The target is a bacterial DUF4926 domain-containing protein, possibly a single domain of it: MNEFDVVKAKRDLSSKVFKNCIGTIVMIYEKPRLGYEVEFINEMGETIELLTVKPQDVSLYQRYSRNKF

The starting nanobody (VHH), numbered sequentially along the chain, was: QVQLVESGGGPVEAGGSLRLSCAASGRTEGIKSMAWFRQAPGKEREFLSVLLRVSDNPSIADSVKGRFTMSRDPAKITVYLQMNGLKPEDTAVYYCAASKKYSKGKLNEQSGYDDWGQGTQVTVSS

Computed backbone of the complex, before any changes:
């Protein structure tokens, strides 16, 4: 998964971010191990929380494309 | 920086339709939302609609719901505003805006957007 990909939470990740919550990868950390900074949003598109998660905590929902919106 | 260019404005008779386009170029990676606003003479800039990159369902302001719709181009970084049933009170400069940052609770506010087009004039005659 890459920067700006949209991901879906595989499990509850916090008191506000539950399983199936959608978020956008805004930063990738490679050291000491792979991690994603994810901006999770509600159904209205408002930010719920910014969380650092492990790759296994999320699944790809929508790939980012540089040439379209 | 994102460059936004609106087009498709012009004169139209009441009851008519127009489709506005907004093309984005430059540093477009990470755009999260694109929106339409308008500003009539002597009034504040008014939110019309927003489309999130993650959703095909635009949010439309109540004042134009049922008459205006927003969509995106499937192949390029371009959004459209379809305006139907136009009225003289729709006369305004129409602006496109883009944001790379979610401002919580700001999707319908001018301050939620970092990049703006120069605007396109829509003039609805009676």
């Amino acid at each position: 998964m890459n920067e700006f990909d949209v991901v879906k939470a595989k499990r509850d990740l916090s008191s506000k971010v539950f399983k199936n919550c959608i978020g956008t990868i805004v930063m990738i950390y490679e050291k000491p191990r792979l991690g994603y900074e994810v901006e999770f949003i509600n159904e209205m598109g408002e930010t719920i929380e910014l969380l650092t998660v492990k790759p296994q905590d999320v699944s790809l929902y929508q790939r980012y494309s540089r040439n379209k919106f | 920086q994102v460059q936004l260019v609106e087009s498709g404005g012009g004169p139209v008779e009441a009851g008519g339709s127009l489709r506005l386009s907004c093309a984005a170029s430059g540093r477009t990676e990470g755009i999260k939302s694109m929106a339409w606003f308008r500003q009539a003479p002597g009034k504040e800039r008014e939110f019309l609609s927003v489309l999130l990159r993650v959703s095909d369902n635009p949010s439309i302001a109540d004042s134009v719901k049922g008459r205006f719709t927003m969509s995106r181009d499937p192949a390029k970084i371009t959004v459209y505003l379809q305006m139907n049933g136009l009225k003289p009170e729709d006369t305004a400069v129409y602006y496109c805006a883009a944001s790379k940052k979610y401002s919580k609770g700001k999707l319908n506010e001018q301050s939620g957007y970092d990049d703006w087009g120069q605007g396109t004039q829509v003039t609805v005659s009676s």

All structures and binding effects described here were computed, and none was measured.

## Round 1: position 54

The substitution p.Val54Leu, in CDR2, was predicted to weaken binding. The binder's Val54 had rested against Val6, on a strand of the target, but the leucine variant could not be placed on the target with confidence. Leucine is just as hydrophobic but reaches further, so the site may have suited only the shorter side chain. The starting design remained the parent.

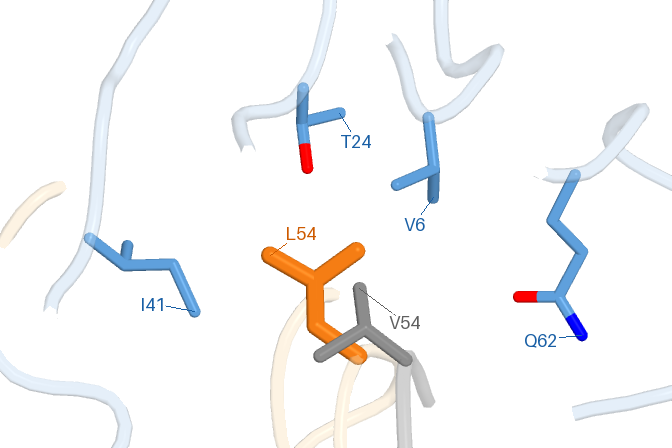
Close-up of p.Val54Leu with target Val6, Thr24, Ile41 and Gln62, showing the old side chain in gray, the new one in orange and the target's residues in blue. Throughout, dashed lines are the polar contacts of just the one model drawn; only those that persist from model to model count as bonds in the text.

## Round 2: positions 52 and 102

With p.Leu52Val in CDR2 and p.Tyr102Pro in CDR3, the modelled interface improved. Leu52 had only grazed the target's Met44, Gly45 and Phe69, whereas Val52 packed against Gly45. Tyr102 had lain on the target's Ile41 and Gly45, while Pro102 sat against its Glu39 and Thr47. The binder's Val54 also gained a contact with Ile41.

The two CDR2 valines thus took over the surface that the tyrosine had covered. Smaller side chains may have allowed a closer approach, and proline, which restricts the backbone, may have steadied CDR3. Neither substitution was tried alone, so the gain belonged to the pair. This variant became the parent.

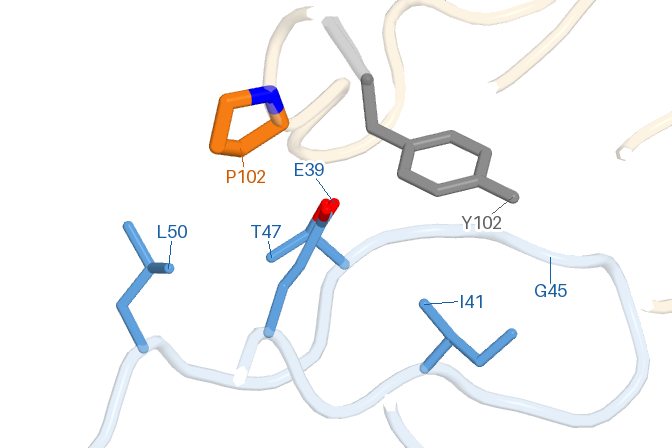
Close-up of p.Tyr102Pro with target Glu39, Ile41, Gly45, Thr47 and Leu50.

## Round 3: positions 51 and 53

Combining p.Leu51Ala and p.Arg53Asp in CDR2 was predicted to weaken binding greatly. In the parent, Leu51 touched the target's C-terminal Phe69. Arg53 hydrogen-bonded to the backbone of the target's Phe4 and lay against its Tyr64 and Phe69.

The variant had no reliable binding mode. Alanine offers little surface to an aromatic ring, and aspartate has neither arginine's reach nor its hydrogen-bond donors. Either loss could have been responsible, and both substitutions were discarded.

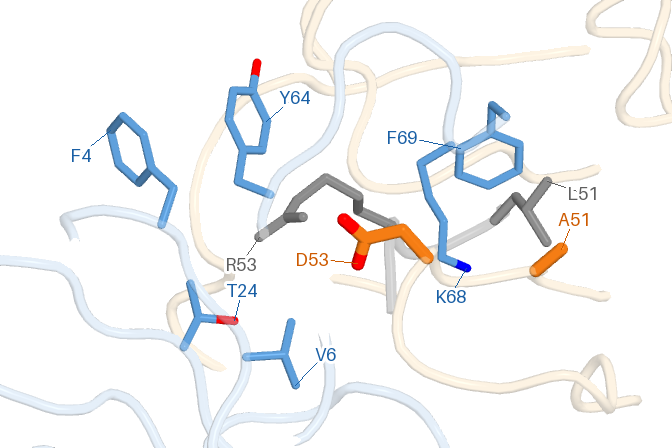
Close-up of p.Arg53Asp and p.Leu51Ala with target Phe4, Val6, Thr24, Tyr64, Lys68 and Phe69.

## Round 4: position 34

After p.Met34Gln, in CDR1, the modelled interface deteriorated sharply. Met34 was among the binder's hydrophobic side chains around target Phe69, and with glutamine there the complex could no longer be modelled confidently. The two residues are similar in length, which pointed to polarity as the problem: an amide is costly to bury without hydrogen-bond partners. Methionine was retained.

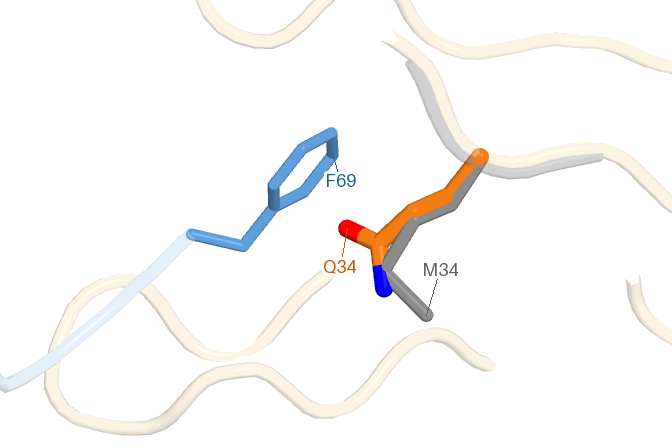
Close-up of p.Met34Gln with target Phe69, the variant laid onto the parent's pose.

## Round 5: position 53

The CDR2 substitution p.Arg53Tyr was predicted to weaken binding severely. No trustworthy pose emerged to show what became of the arginine's contacts with target Phe4, Tyr64 and Phe69. Tyrosine might seem a natural partner for these aromatic residues, but its rigid ring probably could not copy a flexible chain that both packed between them and donated a hydrogen bond to the backbone. The parent kept Arg53.

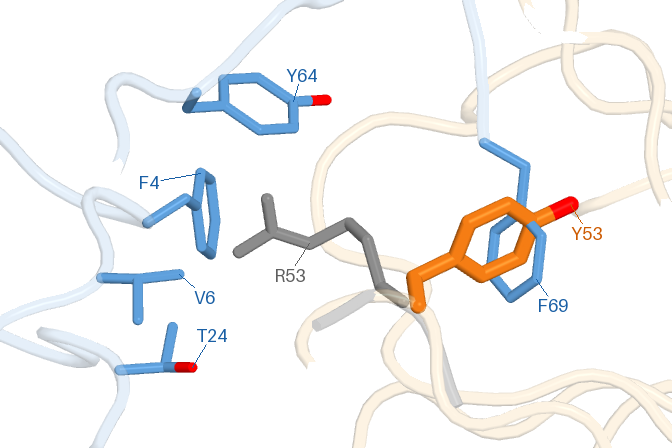
Close-up of p.Arg53Tyr with target Phe4, Val6, Thr24, Tyr64 and Phe69, the variant laid onto the parent's pose.

## Round 6: position 29

Shortening a CDR1 side chain with p.Glu29Asp left predicted binding about the same. Glu29 had packed against the target's Phe4 and formed a salt bridge with its Arg66. Asp29 kept the salt bridge, gave up the packing and hydrogen-bonded to target Tyr64, as did the backbone of the binder's Gly30. The gains and the loss apparently balanced, and the substitution was not carried forward.

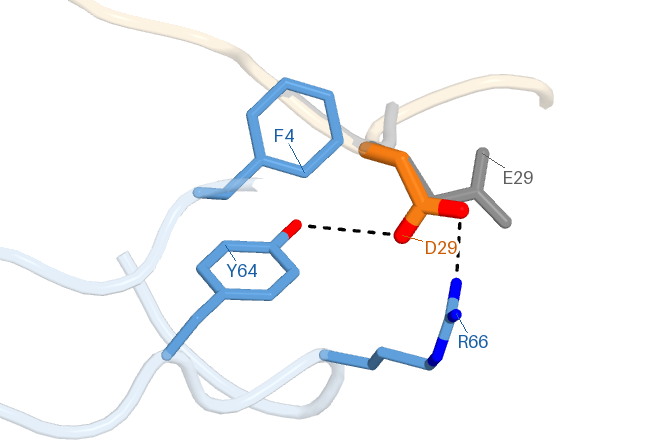
Close-up of p.Glu29Asp with target Phe4, Tyr64 and Arg66.

## Round 7: position 30

Next came p.Gly30Val, also in CDR1, and the modelled interface deteriorated badly. Gly30 had only brushed the target's Phe4 and Tyr64, yet the valine variant found no dependable position on the target. So light a contact did not explain the size of the loss. Glycine may have permitted a backbone shape that valine disfavors, or there may have been no room for a side chain. Gly30 stayed.

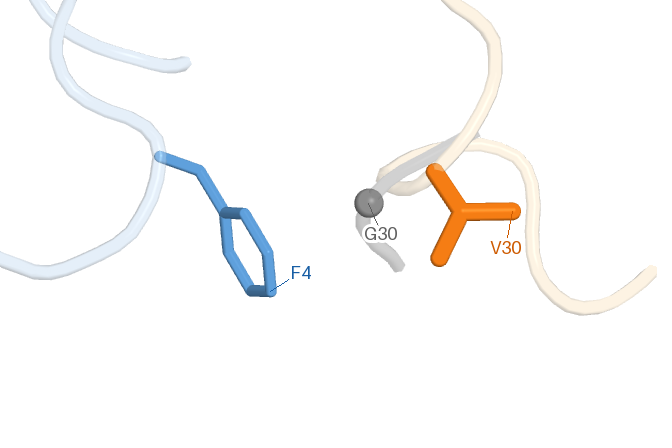
Close-up of p.Gly30Val with target Phe4.

## Round 8: position 32

The CDR1 substitution p.Lys32Arg was predicted to strengthen binding. Lys32 had packed against the target's Glu39 and formed a salt bridge with it. Arg32 did both and added a hydrogen bond to the backbone of target Gly45. Nearby, the backbone of the binder's Gly30 gained a hydrogen bond to target Tyr64.

Arginine's guanidinium group spreads several donors over a broad, flat end, which plausibly helped it serve an acidic side chain and a neighboring loop at once. This variant became the parent.

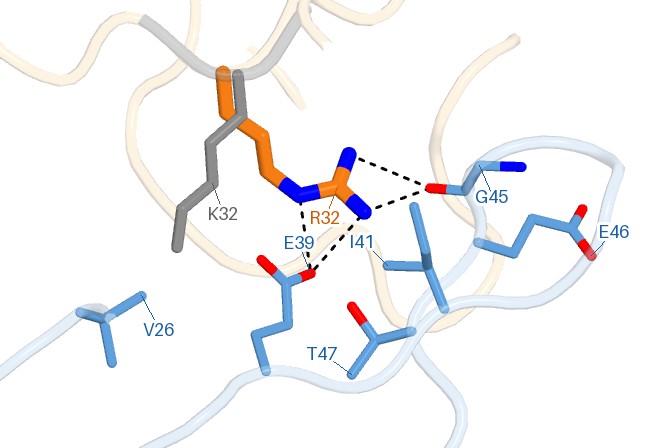
Close-up of p.Lys32Arg with target Val26, Glu39, Ile41, Gly45, Glu46 and Thr47.

## Round 9: position 103

With p.Ser103Ala in CDR3, the modelled interface deteriorated substantially. The backbone hydrogen bond from this position to target Thr47 survived, and the losses appeared in CDR1. Glu29 lost its salt bridge with target Arg66, and Arg32 no longer packed against target Glu39. The serine hydroxyl may have helped seat CDR3 and, through it, the rest of the binder, although the local contacts did not show how. Serine was kept.

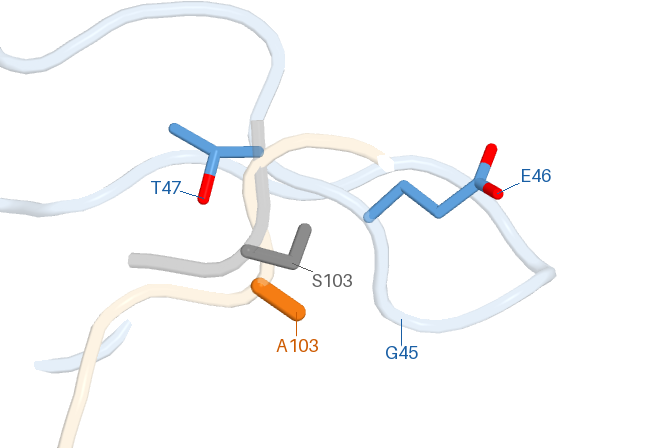
Close-up of p.Ser103Ala with target Gly45, Glu46 and Thr47.

## Round 10: position 55

The substitution p.Ser55Val, in CDR2, was predicted to strengthen binding. Ser55 had made no consistent contact, while Val55 lightly touched the target's Ile41, Glu43, Met44 and Gly45. The binder's Arg32 also gained a hydrogen bond to target Thr47.

A small nonpolar group at the edge of the Ile41 and Met44 surface is chemically reasonable. The new contacts were faint, however, so some of the benefit may have come from a better-positioned loop. The variant was adopted as the parent.

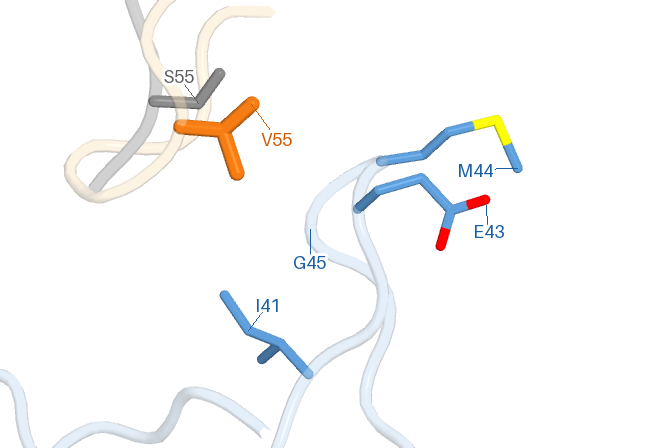
Close-up of p.Ser55Val with target Ile41, Glu43, Met44 and Gly45.

## Round 11: position 54

When p.Val54Leu was tried on this later parent, the modelled interface deteriorated. Leu54 packed against target Val6 and Ile41, just as valine had, so the contacts alone did not account for the result. Taken with round 1, it suggested that valine's compact shape fitted between these residues better than a longer chain did. Val54 remained.

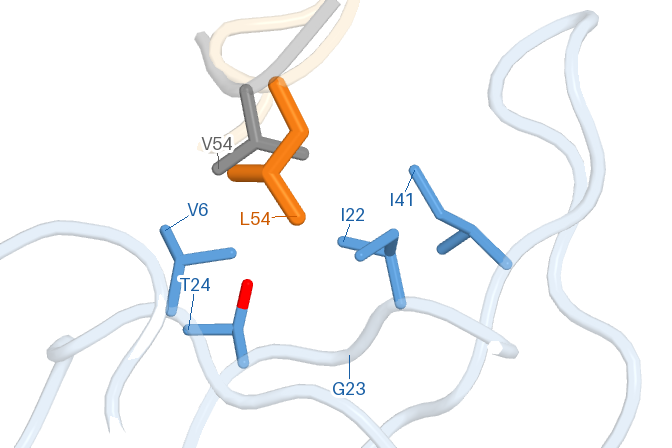
Close-up of p.Val54Leu with target Val6, Ile22, Gly23, Thr24 and Ile41.

## Round 12: positions 107 and 111

Together, p.Leu107Phe and p.Ser111Gly in CDR3 were predicted to weaken binding markedly. Leu107 had packed against target Glu46, which Phe107 scarcely reached. Position 111 had no stable contact with either residue in place. Elsewhere in the loop, Pro102 lost its packing against target Thr47 and Leu50.

The bulkier ring, the more flexible glycine or both may have shifted CDR3. Their effects could not be separated, and neither was kept.

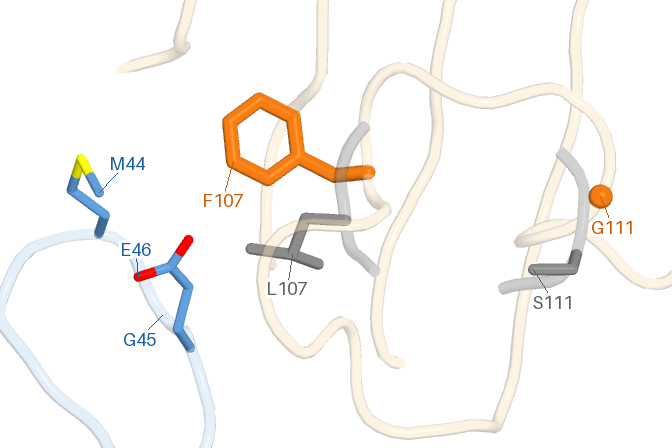
Close-up of p.Leu107Phe and p.Ser111Gly with target Met44, Gly45 and Glu46.

## Round 13: position 34

Predicted binding was essentially unchanged by p.Met34Phe in CDR1. Phenylalanine packed against target Phe69, as methionine had. Set beside the glutamine of round 4, this suggested that the position needed a sizeable hydrophobic side chain but gained nothing from an aromatic one. The parent kept Met34.

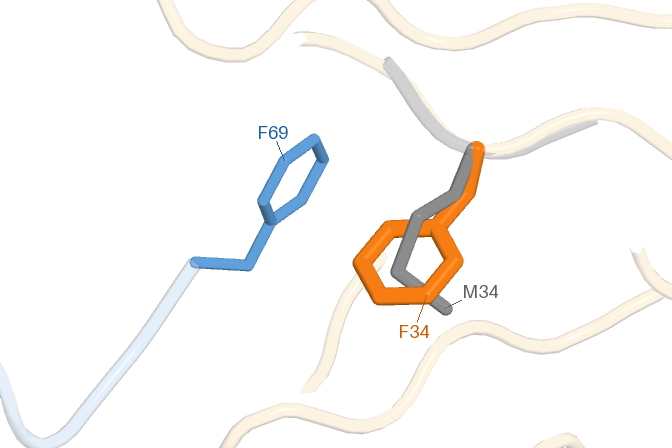
Close-up of p.Met34Phe with target Phe69.

## Round 14: positions 32 and 111

The pairing of p.Arg32Lys in CDR1 with p.Ser111Asp in CDR3 was predicted to weaken binding. Lys32 preserved the packing and salt bridge with target Glu39, and even the hydrogen bond to the backbone of target Gly45, but it lost the bond to Thr47. Asp111, like the serine, had no lasting contact with the target.

The result agreed with the advantage of arginine in round 8, though an indirect cost from the aspartate could not be excluded. The parent was unchanged.

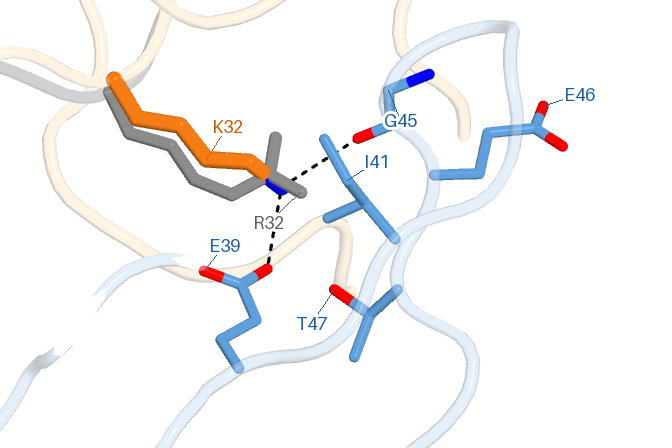
Close-up of p.Arg32Lys with target Glu39, Ile41, Gly45, Glu46 and Thr47.

## Round 15: positions 54 and 107

With p.Val54Leu in CDR2 and p.Leu107Phe in CDR3, the modelled interface deteriorated heavily. Leu54 still lay against target Val6 and Ile41, Phe107 packed against target Gly45 as well as Glu46, and the binder's Val55 gained packing on target Met44. However, Arg32 lost its hydrogen bonds to the target's Gly45 and Thr47, and Arg53 came away from target Tyr64.

The larger side chains may have added local packing while nudging the binder out of register. The loss exceeded that from Leu54 alone in round 11, suggesting that Phe107 was also costly in this combination. Both were dropped.

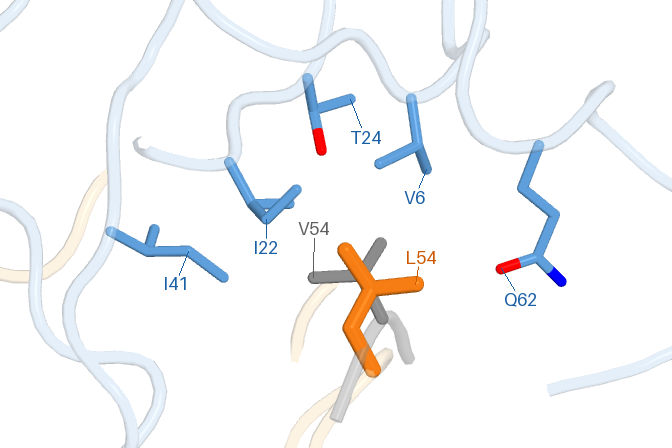
Close-up of p.Val54Leu with target Val6, Ile22, Thr24, Ile41 and Gln62.

## Round 16: position 33

The CDR1 substitution p.Ser33Ala was predicted to weaken binding greatly. Serine and alanine each made only a glancing contact with target Phe69. Yet the neighboring Arg32 lost its packing on target Glu39 and its hydrogen bond to target Thr47, and Pro102 also came away from Thr47. The hydroxyl may have supported the binder's own loop structure. Ser33 was retained.

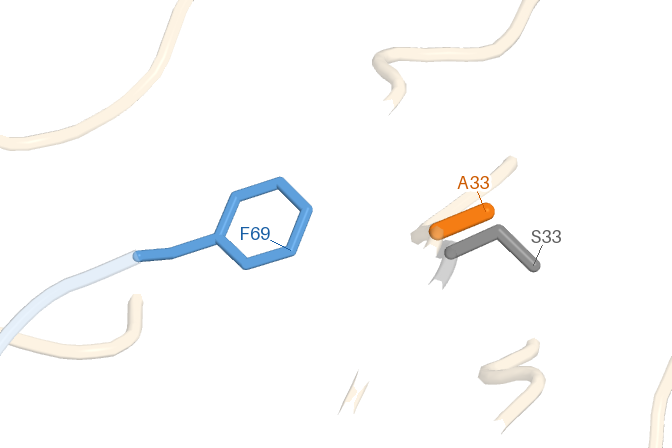
Close-up of p.Ser33Ala with target Phe69.

## The final design

The best design overall was the parent established in round 10, carrying p.Lys32Arg, p.Leu52Val, p.Ser55Val and p.Tyr102Pro. Its interface was modelled with confidence, and it was predicted to bind much more strongly than the starting design.

Its sequence was: QVQLVESGGGPVEAGGSLRLSCAASGRTEGIRSMAWFRQAPGKEREFLSVLVRVVDNPSIADSVKGRFTMSRDPAKITVYLQMNGLKPEDTAVYYCAASKKPSKGKLNEQSGYDDWGQGTQVTVSS

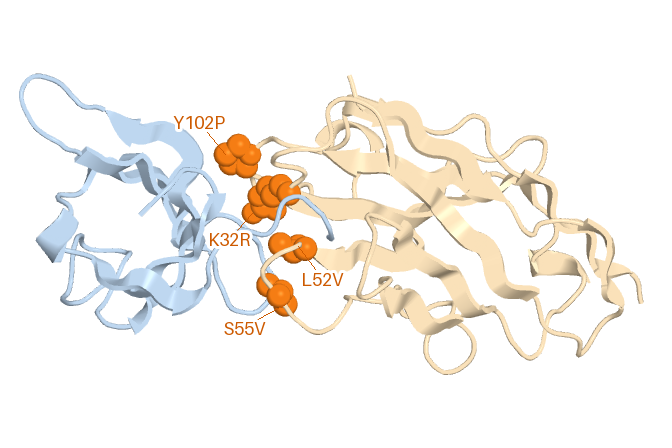
The whole final complex, with the target in pale blue, the binder in pale orange and the side chains that differ from the start as orange spheres.

## What the target wants

The predictions favored a hydrophobic enclosure for the target's terminal Phe69. In the final model, the binder's Ile31, Met34, Arg53 and framework Arg72 and Val79 surrounded it. Arg72 also hydrogen-bonded to its backbone, while framework Ile77 lay against the preceding Asn67 and Lys68. Position 34 accepted methionine or phenylalanine but not polar glutamine. Arginine was preferred at 53, where it linked the target's Phe4 backbone with Tyr64 and Phe69. Alongside it, the predictions favored glycine at binder position 30 and tolerated either acidic residue at 29.

Around the target's Glu39, Gly45 and Thr47, they favored arginine at binder position 32, supplying both positive charge and several hydrogen-bond donors. Pro102, introduced together with Val52, covered the target's Glu39, Thr47 and Leu50. Ser103 hydrogen-bonded to Thr47 and Leu107 packed against Glu46. Compact valines at binder positions 52, 54 and 55 suited the surface running from target Val6 and Ile41 to Gly45.

The predictions argued against extra bulk at binder positions 30 and 54, and probably at 107, where phenylalanine was tried only in combinations. They also argued against replacing Ser33 or Ser103 with alanine, since removing either hydroxyl disturbed contacts elsewhere in the modelled interface.